Client: Which surface of the target does this antibody Fv cover?

Consultant: It covers neighboring loops, adjoining helices and a little strand surface on an HMA domain-containing protein from Mycoplasmatota. All structures here are computed, so every effect on binding is a prediction, not a measurement.

Client: These are the sequences, numbered sequentially along each chain rather than by an antibody scheme.

Target: MSTVYLRCKGIYPAGCVTAIEHVLYRQGITHFEYDVANKHAKVVFDENIVTVDQMLKKIREIGYDAEVAGLDEKDEW

Starting Fv: VH: QVQLQQSGAELVKPGASVKLSCKASGYDIDESIIQWVKQRPGQGLEWIGEIIPALDLTNYNQKFKGKATLTVDTSSSTAYMQLSSLTSEDSAVYYCANVGPNGIYWGQGTTLTVSS VL: DVVMTQTPLSLPVSLGDQASISCRSSQSLEDSNGDTYLHWYLQKPGQSPKLLIYKVSNRFSGVPDRFSGSGSGTDFTLKISRVEAEDLGVYFCSQSLELPVTFGGGTKLEIK

Modelled complex:
Amino acid sequence: MSTVYLRCKGIYPAGCVTAIEHVLYRQGITHFEYDVANKHAKVVFDENIVTVDQMLKKIREIGYDAEVAGLDEKDEW
Amino acid sequence: QVQLQQSGAELVKPGASVKLSCKASGYDIDESIIQWVKQRPGQGLEWIGEIIPALDLTNYNQKFKGKATLTVDTSSSTAYMQLSSLTSEDSAVYYCANVGPNGIYWGQGTTLTVSS
Amino acid sequence: DVVMTQTPLSLPVSLGDQASISCRSSQSLEDSNGDTYLHWYLQKPGQSPKLLIYKVSNRFSGVPDRFSGSGSGTDFTLKISRVEAEDLGVYFCSQSLELPVTFGGGTKLEIK
């Protein structure tokens, strides 16, 4: 399991967090949590199911934009 | 080139429903967000809501819940807005707009007149 | 909802004049990255709105350099350095940070 932090960008970030949550759960992520204080989304995922590049590509394909705000090292299992 | 072609002017009676269309060309409608905006004569712009075709997901301004219904037919590259239980307050020009990474583009608008 | 307030409502000018339009938001339009989601549109008579300026100061493709935007936080300005006949119409500011998207009430730029 790995963790990535994403933040919305582009011209039109309104509704982006909600859209990202929907698209990422459809891609098979494990957990989504928005951190209001830091203005980024915490995403927990299995790298064998979805990659960060696939997440960003799909977010852009639906008309939003996002970027990596930070990465945790993947969990040792 | 991104283009949004909206359906023609409508003259309808109070209490009826109408379905306005917005046909996209020059890009894949699945790769955008389609928004709808109301403009009454001499008044500002009101955001009605949006549809994200790739997710089949809609977000509505609370003021328009129950009034407007947004749908999309991706095979025809056409977004739709149905307005129900029409009153004179619904008389306006209605715009669709494409929002994507390359900018924001508006259709030409559809004039709706609700008259007894 | 984020309230957008424009002044003036009507701005009569002579061709060649400088014009200045103010827009204020009820809350900050800045995100945590320092980006500010304030945009300007022009709606010419009989036309749909067209994007002029995005994210405060960036001119959209094809927009003449006589248009400039400035501001931060909640207070924003659109300037036209030399008004031409093609600039006449109604100017709207808009925010795209939070849903619902909201617009200013408009400023009509007209010949006096």

The first round tries light-chain Ser32Thr, where serine rests against target Lys39. What happens?

Consultant: It is predicted to be neutral against the template, meaning the best design so far, and is not kept. Threonine adds packing and a hydrogen bond to the backbone of target Asn38, but packing lost elsewhere may offset that.

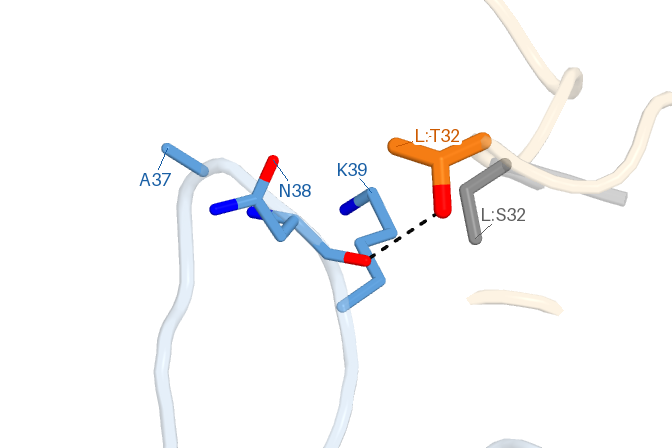
Light-chain Ser32Thr beside target Asn38 and Lys39, with the old side chain gray, the new one orange and target residues blue. Dashes in these pictures mark polar contacts in a single prediction; the description keeps to bonds found in a majority of the models.

Client: What about light-chain Leu97Val? Leucine only grazes target Pro13 and Ala14.

Consultant: The ranking hardly moves, and the template stays. Valine is just as peripheral, so shortening this side chain probably costs little.

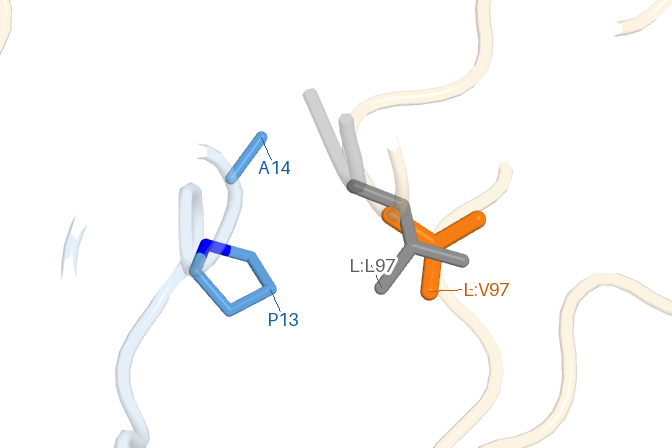
Light-chain Leu97Val beside target Pro13 and Ala14.

Client: Next is heavy-chain Leu57Phe/light-chain Ser96Asn. Leucine contacts target His22; serine touches target Tyr12 and hydrogen-bonds to the Ile11 and Ala14 backbones.

Consultant: The pair ranks better and becomes the template. Phenylalanine only brushes His22, while asparagine keeps the Ile11 bond and Tyr12 contact. Light-chain Lys55 gains a bond to the target Gly10 backbone, though light-chain Asn33 loses target Arg7. Neither replacement can be credited alone.

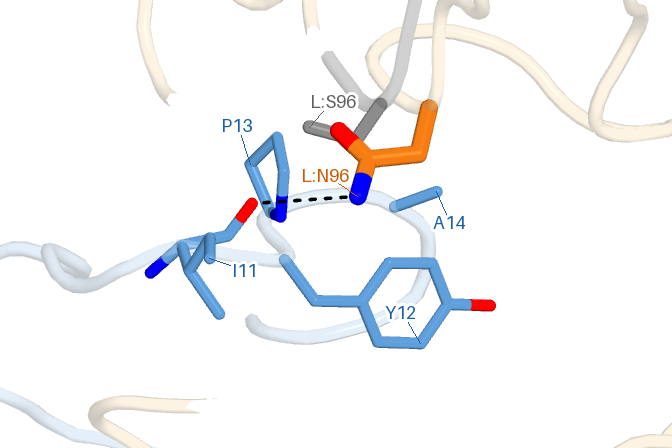
Light-chain Ser96Asn beside target Ile11 through Ala14.

Client: And light-chain Ser32Thr on this template, where serine still meets target Lys39?

Consultant: Again it is predicted to be neutral and is left out. Threonine makes the same contact, its extra methyl apparently adding little.

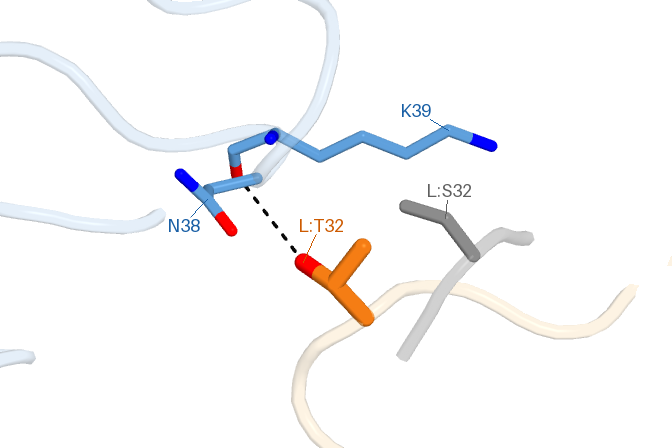
Light-chain Ser32Thr beside target Asn38 and Lys39.

Client: How does heavy-chain Ile33Arg fare? Isoleucine lies against target Tyr12, Gly63 and Tyr64.

Consultant: It ranks far worse and is dropped. No reliable bound arrangement emerges; perhaps this template cannot accommodate the long, charged side chain.

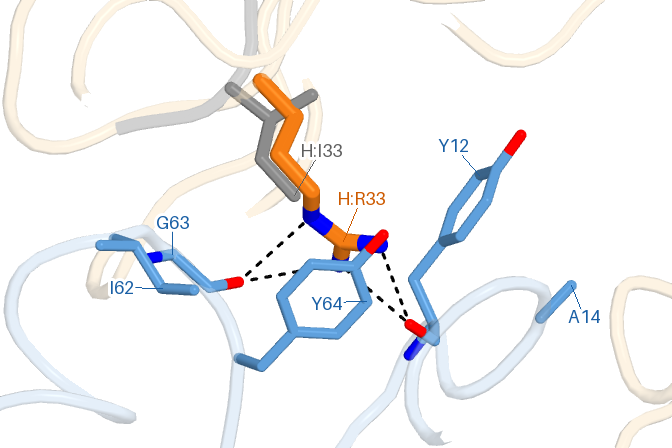
Heavy-chain Ile33Arg with target Tyr12, Gly63 and Tyr64.

Client: Then heavy-chain Phe57Ala/light-chain Lys55Ser? Phenylalanine skims target His22, and lysine bonds to the target Gly10 backbone.

Consultant: Together they are predicted to be deleterious, so the template holds. The Fv's placement is uncertain. Both shorter side chains may fail to reach the target, but their effects cannot be separated.

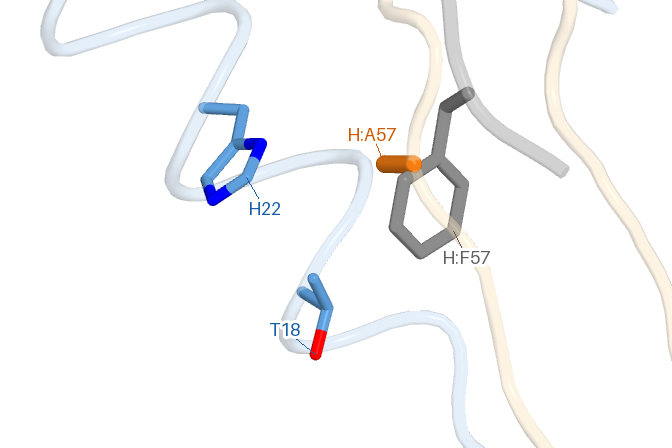
Heavy-chain Phe57Ala with target Thr18 and His22.

Client: Heavy-chain Ile104 sits against target Ile11. What does Ile104Phe do?

Consultant: That replacement ranks far worse and is discarded. The complex cannot be modeled with confidence, so crowding by the rigid ring is only a guess.

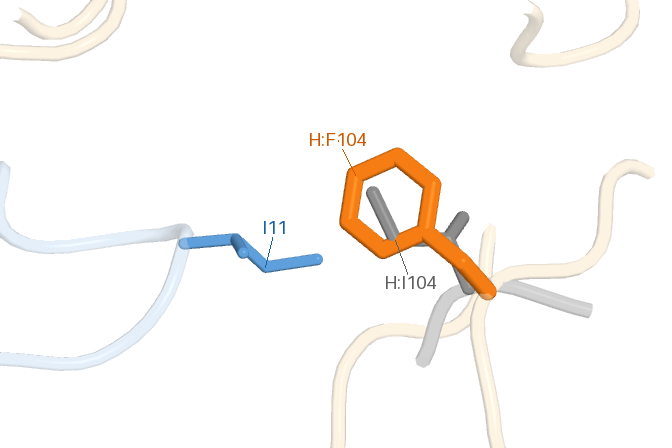
Heavy-chain Ile104Phe with target Ile11.

Client: What of heavy-chain Ser32Gly, in CDR-H1? Serine scarcely reaches target Glu61, Ile62 and Gly63.

Consultant: It is predicted to be beneficial and joins the template. The glycine backbone hydrogen-bonds to that of target Glu61. Losing the side chain plausibly lets the loop bend or approach more closely.

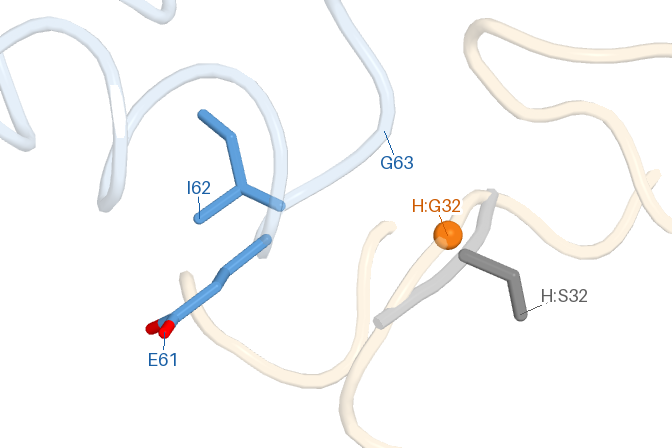
Heavy-chain Ser32Gly beside target Glu61, Ile62 and Gly63.

Client: And light-chain Leu97Tyr, with leucine still at the fringe of target Pro13 and Ala14?

Consultant: The design ranks far worse, so leucine stays. Tyrosine engages them no better, while heavy-chain packing against target Gly63 and Tyr64 diminishes and the Gly10 bond disappears. Its bulk may shift neighboring loops.

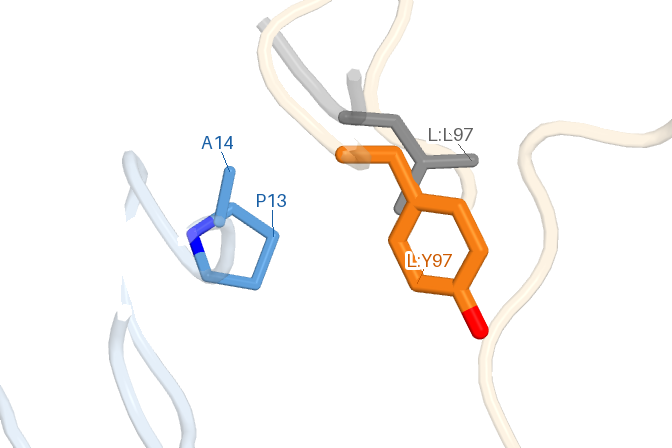
Light-chain Leu97Tyr beside target Pro13 and Ala14.

Client: The next round is heavy-chain Pro101Leu, in CDR-H3. Proline contacts target Arg60, Gly63 and Asp65.

Consultant: It is predicted to be deleterious and is not adopted. Leucine loses Gly63, and the bonds to target Glu61 and Gly10 go too. Proline's ring probably holds the loop in a useful shape.

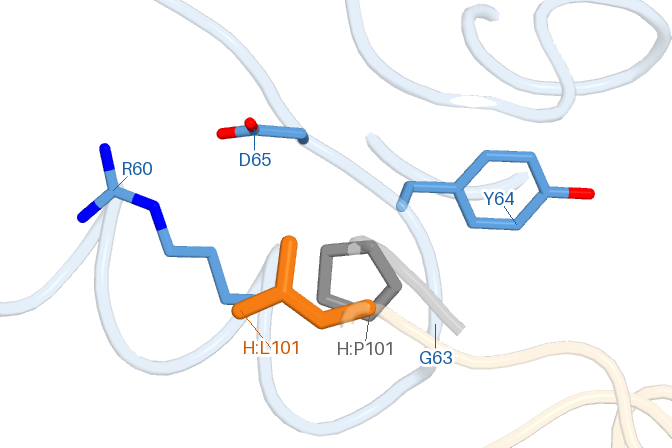
Heavy-chain Pro101Leu beside target Arg60, Gly63 and Asp65.

Client: What about heavy-chain Ile33Arg on the current template? Isoleucine still touches target Tyr12, Gly63 and Tyr64.

Consultant: Here it ranks better and is carried forward. Arginine hydrogen-bonds to the Tyr12 and Gly63 backbones while lying against Gly63 and Tyr64, and heavy-chain Glu50 switches its bond from target Tyr12 to Tyr64. Only heavy-chain Ser32Gly separates this from the earlier attempt, so glycine likely gives arginine the freedom to reach those carbonyls.

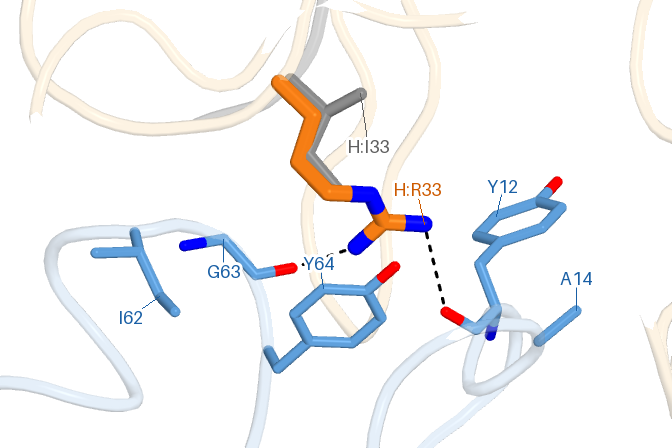
Heavy-chain Ile33Arg with target Tyr12, Gly63 and Tyr64.

Client: And heavy-chain Ala54Ile? Alanine makes only glancing contact with target Arg26 and Ile62.

Consultant: It ranks worse, leaving the template unchanged. Isoleucine does settle against Ile62, so the contacts do not explain the decline.

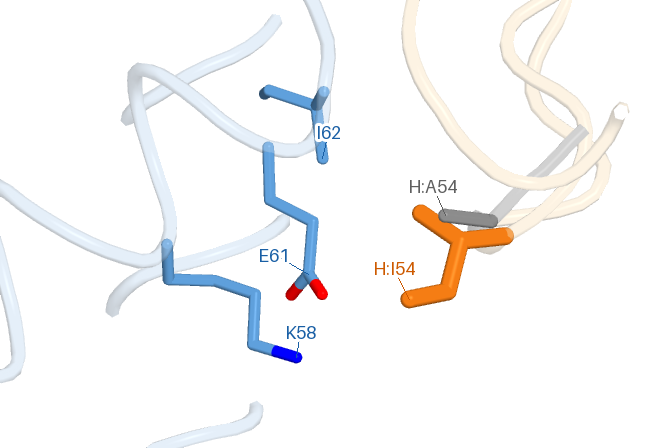
Heavy-chain Ala54Ile beside target Lys58, Glu61 and Ile62.

Client: Heavy-chain Asn102 touches target Ile11 and bonds to its backbone. How does Asn102Asp compare?

Consultant: The prediction is neutral, and asparagine remains. Aspartate trades Ile11 for a salt bridge with target Arg60, while heavy-chain Pro101 loses its backbone bond to target Tyr12. Gain and loss seem to cancel.

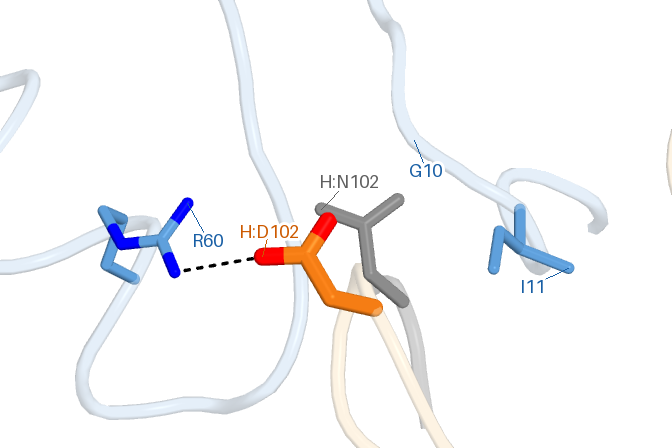
Heavy-chain Asn102Asp beside target Gly10, Ile11 and Arg60.

Client: What about heavy-chain Gly32Val/Leu55Tyr? Glycine bonds to target Glu61, and leucine nestles among target Val23, Arg26 and Ile62.

Consultant: The pair is predicted to be strongly deleterious and is set aside. There is no dependable model of the complex. Valine could restrict the loop, or tyrosine could overfill the patch between the helices.

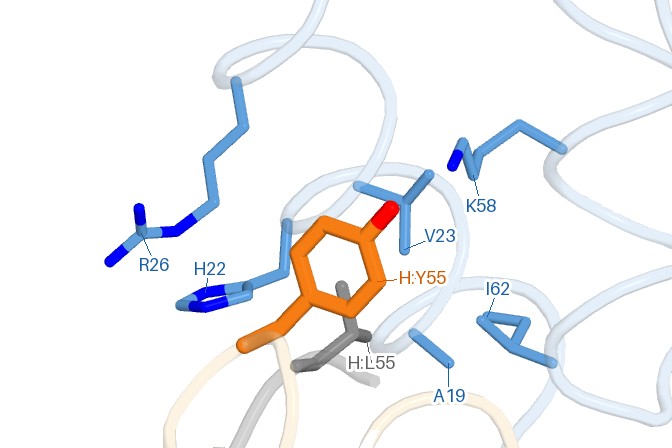
Heavy-chain Leu55Tyr with target Val23, Arg26 and Ile62.

Client: Next comes light-chain Asn96Leu. Asparagine now lies against target Tyr12 and Pro13, bonding to the Ala14 backbone through both side chain and backbone.

Consultant: Leucine ranks far worse and is not kept. The side-chain bond and Pro13 contact vanish, as do the backbone bonds from heavy-chain Pro101 to target Ile11 and Tyr12. The polar amide probably helps seat this target loop between both chains.

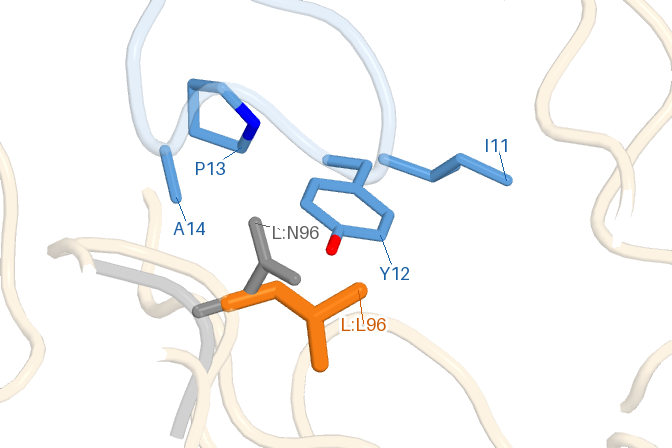
Light-chain Asn96Leu beside target Ile11 through Ala14.

Client: And light-chain Asn33Lys, where asparagine touches and hydrogen-bonds to target Arg7?

Consultant: It ranks level with the template, which stays. Lysine forms a salt bridge with target Glu67 but loses the hydrogen bond and puts positive charge near Arg7, likely an even trade.

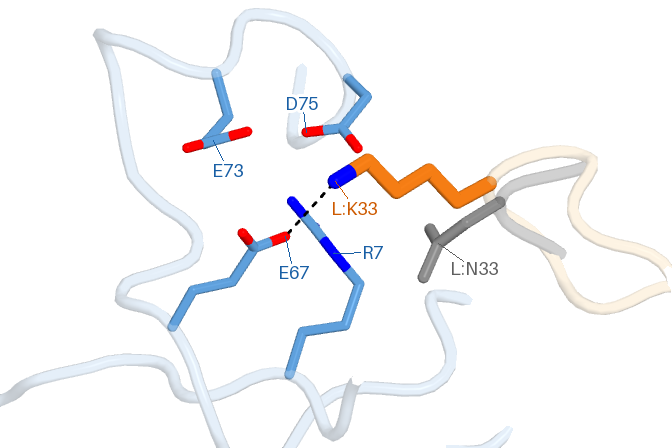
Light-chain Asn33Lys beside target Arg7 and Glu67.

Client: What does heavy-chain Asp30Asn do? Aspartate hardly contacts target Glu61.

Consultant: It is predicted to be neutral and is passed over. Asparagine is equally marginal, suggesting that this charge matters little.

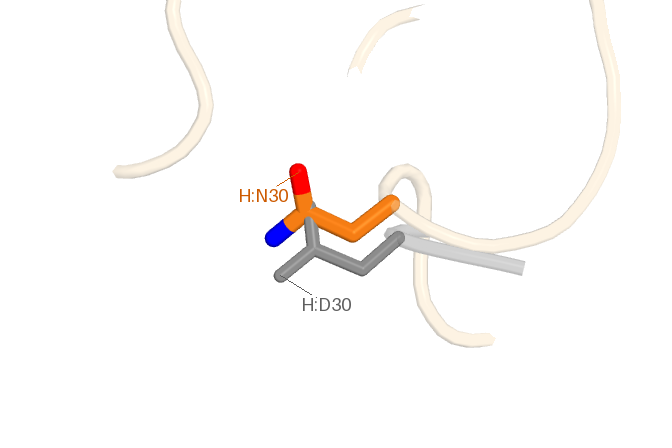
Heavy-chain Asp30Asn, with no target residue close enough to draw.

Client: How about light-chain Asn96Ala/Leu99Met? Asparagine holds target Tyr12, Pro13 and Ala14, while leucine covers Ala14 and Gly15.

Consultant: This combination ranks far worse, and the template stands. Alanine lacks the side-chain bond, methionine only brushes Ala14 and Gly15, and heavy-chain Pro101 again loses its backbone bonds. The resemblance to Asn96Leu points toward light-chain position 96, though methionine may contribute.

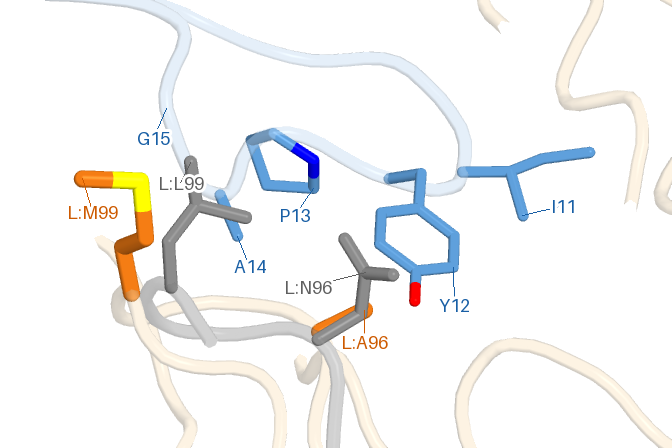
Light-chain Asn96Ala/Leu99Met beside target Ile11 through Gly15.

Client: Which design is best overall?

Consultant: The one carrying heavy-chain Ser32Gly/Ile33Arg/Leu57Phe and light-chain Ser96Asn. It ranks far better than the start, with a confidently predicted interface.

Final Fv: VH: QVQLQQSGAELVKPGASVKLSCKASGYDIDEGRIQWVKQRPGQGLEWIGEIIPALDFTNYNQKFKGKATLTVDTSSSTAYMQLSSLTSEDSAVYYCANVGPNGIYWGQGTTLTVSS VL: DVVMTQTPLSLPVSLGDQASISCRSSQSLEDSNGDTYLHWYLQKPGQSPKLLIYKVSNRFSGVPDRFSGSGSGTDFTLKISRVEAEDLGVYFCSQNLELPVTFGGGTKLEIK

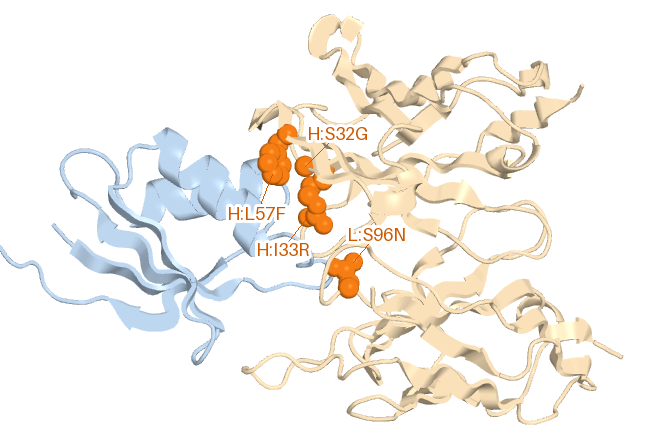
The final complex, with the target pale blue, the binder pale orange and side chains that differ from the start as orange spheres.

Client: So what does this target want from a binder?

Consultant: The predictions favor hydrogen bonds to its exposed backbone at Gly10 through Ala14, Glu61 and Gly63, with packing around Ile11, Tyr12 and Tyr64. That means an amide at light-chain 96, proline at heavy-chain 101, and arginine at heavy-chain 33, provided glycine precedes it. Hydrophobic heavy-chain Leu55 and Phe57 cover the helices, and light-chain Lys55 reaches target Gly10, though no round isolates their contributions.

They disfavor extra bulk at heavy-chain 54 and 104, a large ring at light-chain 97, and nonpolar residues at light-chain 96. Salt bridges that displace existing hydrogen bonds bring no predicted gain.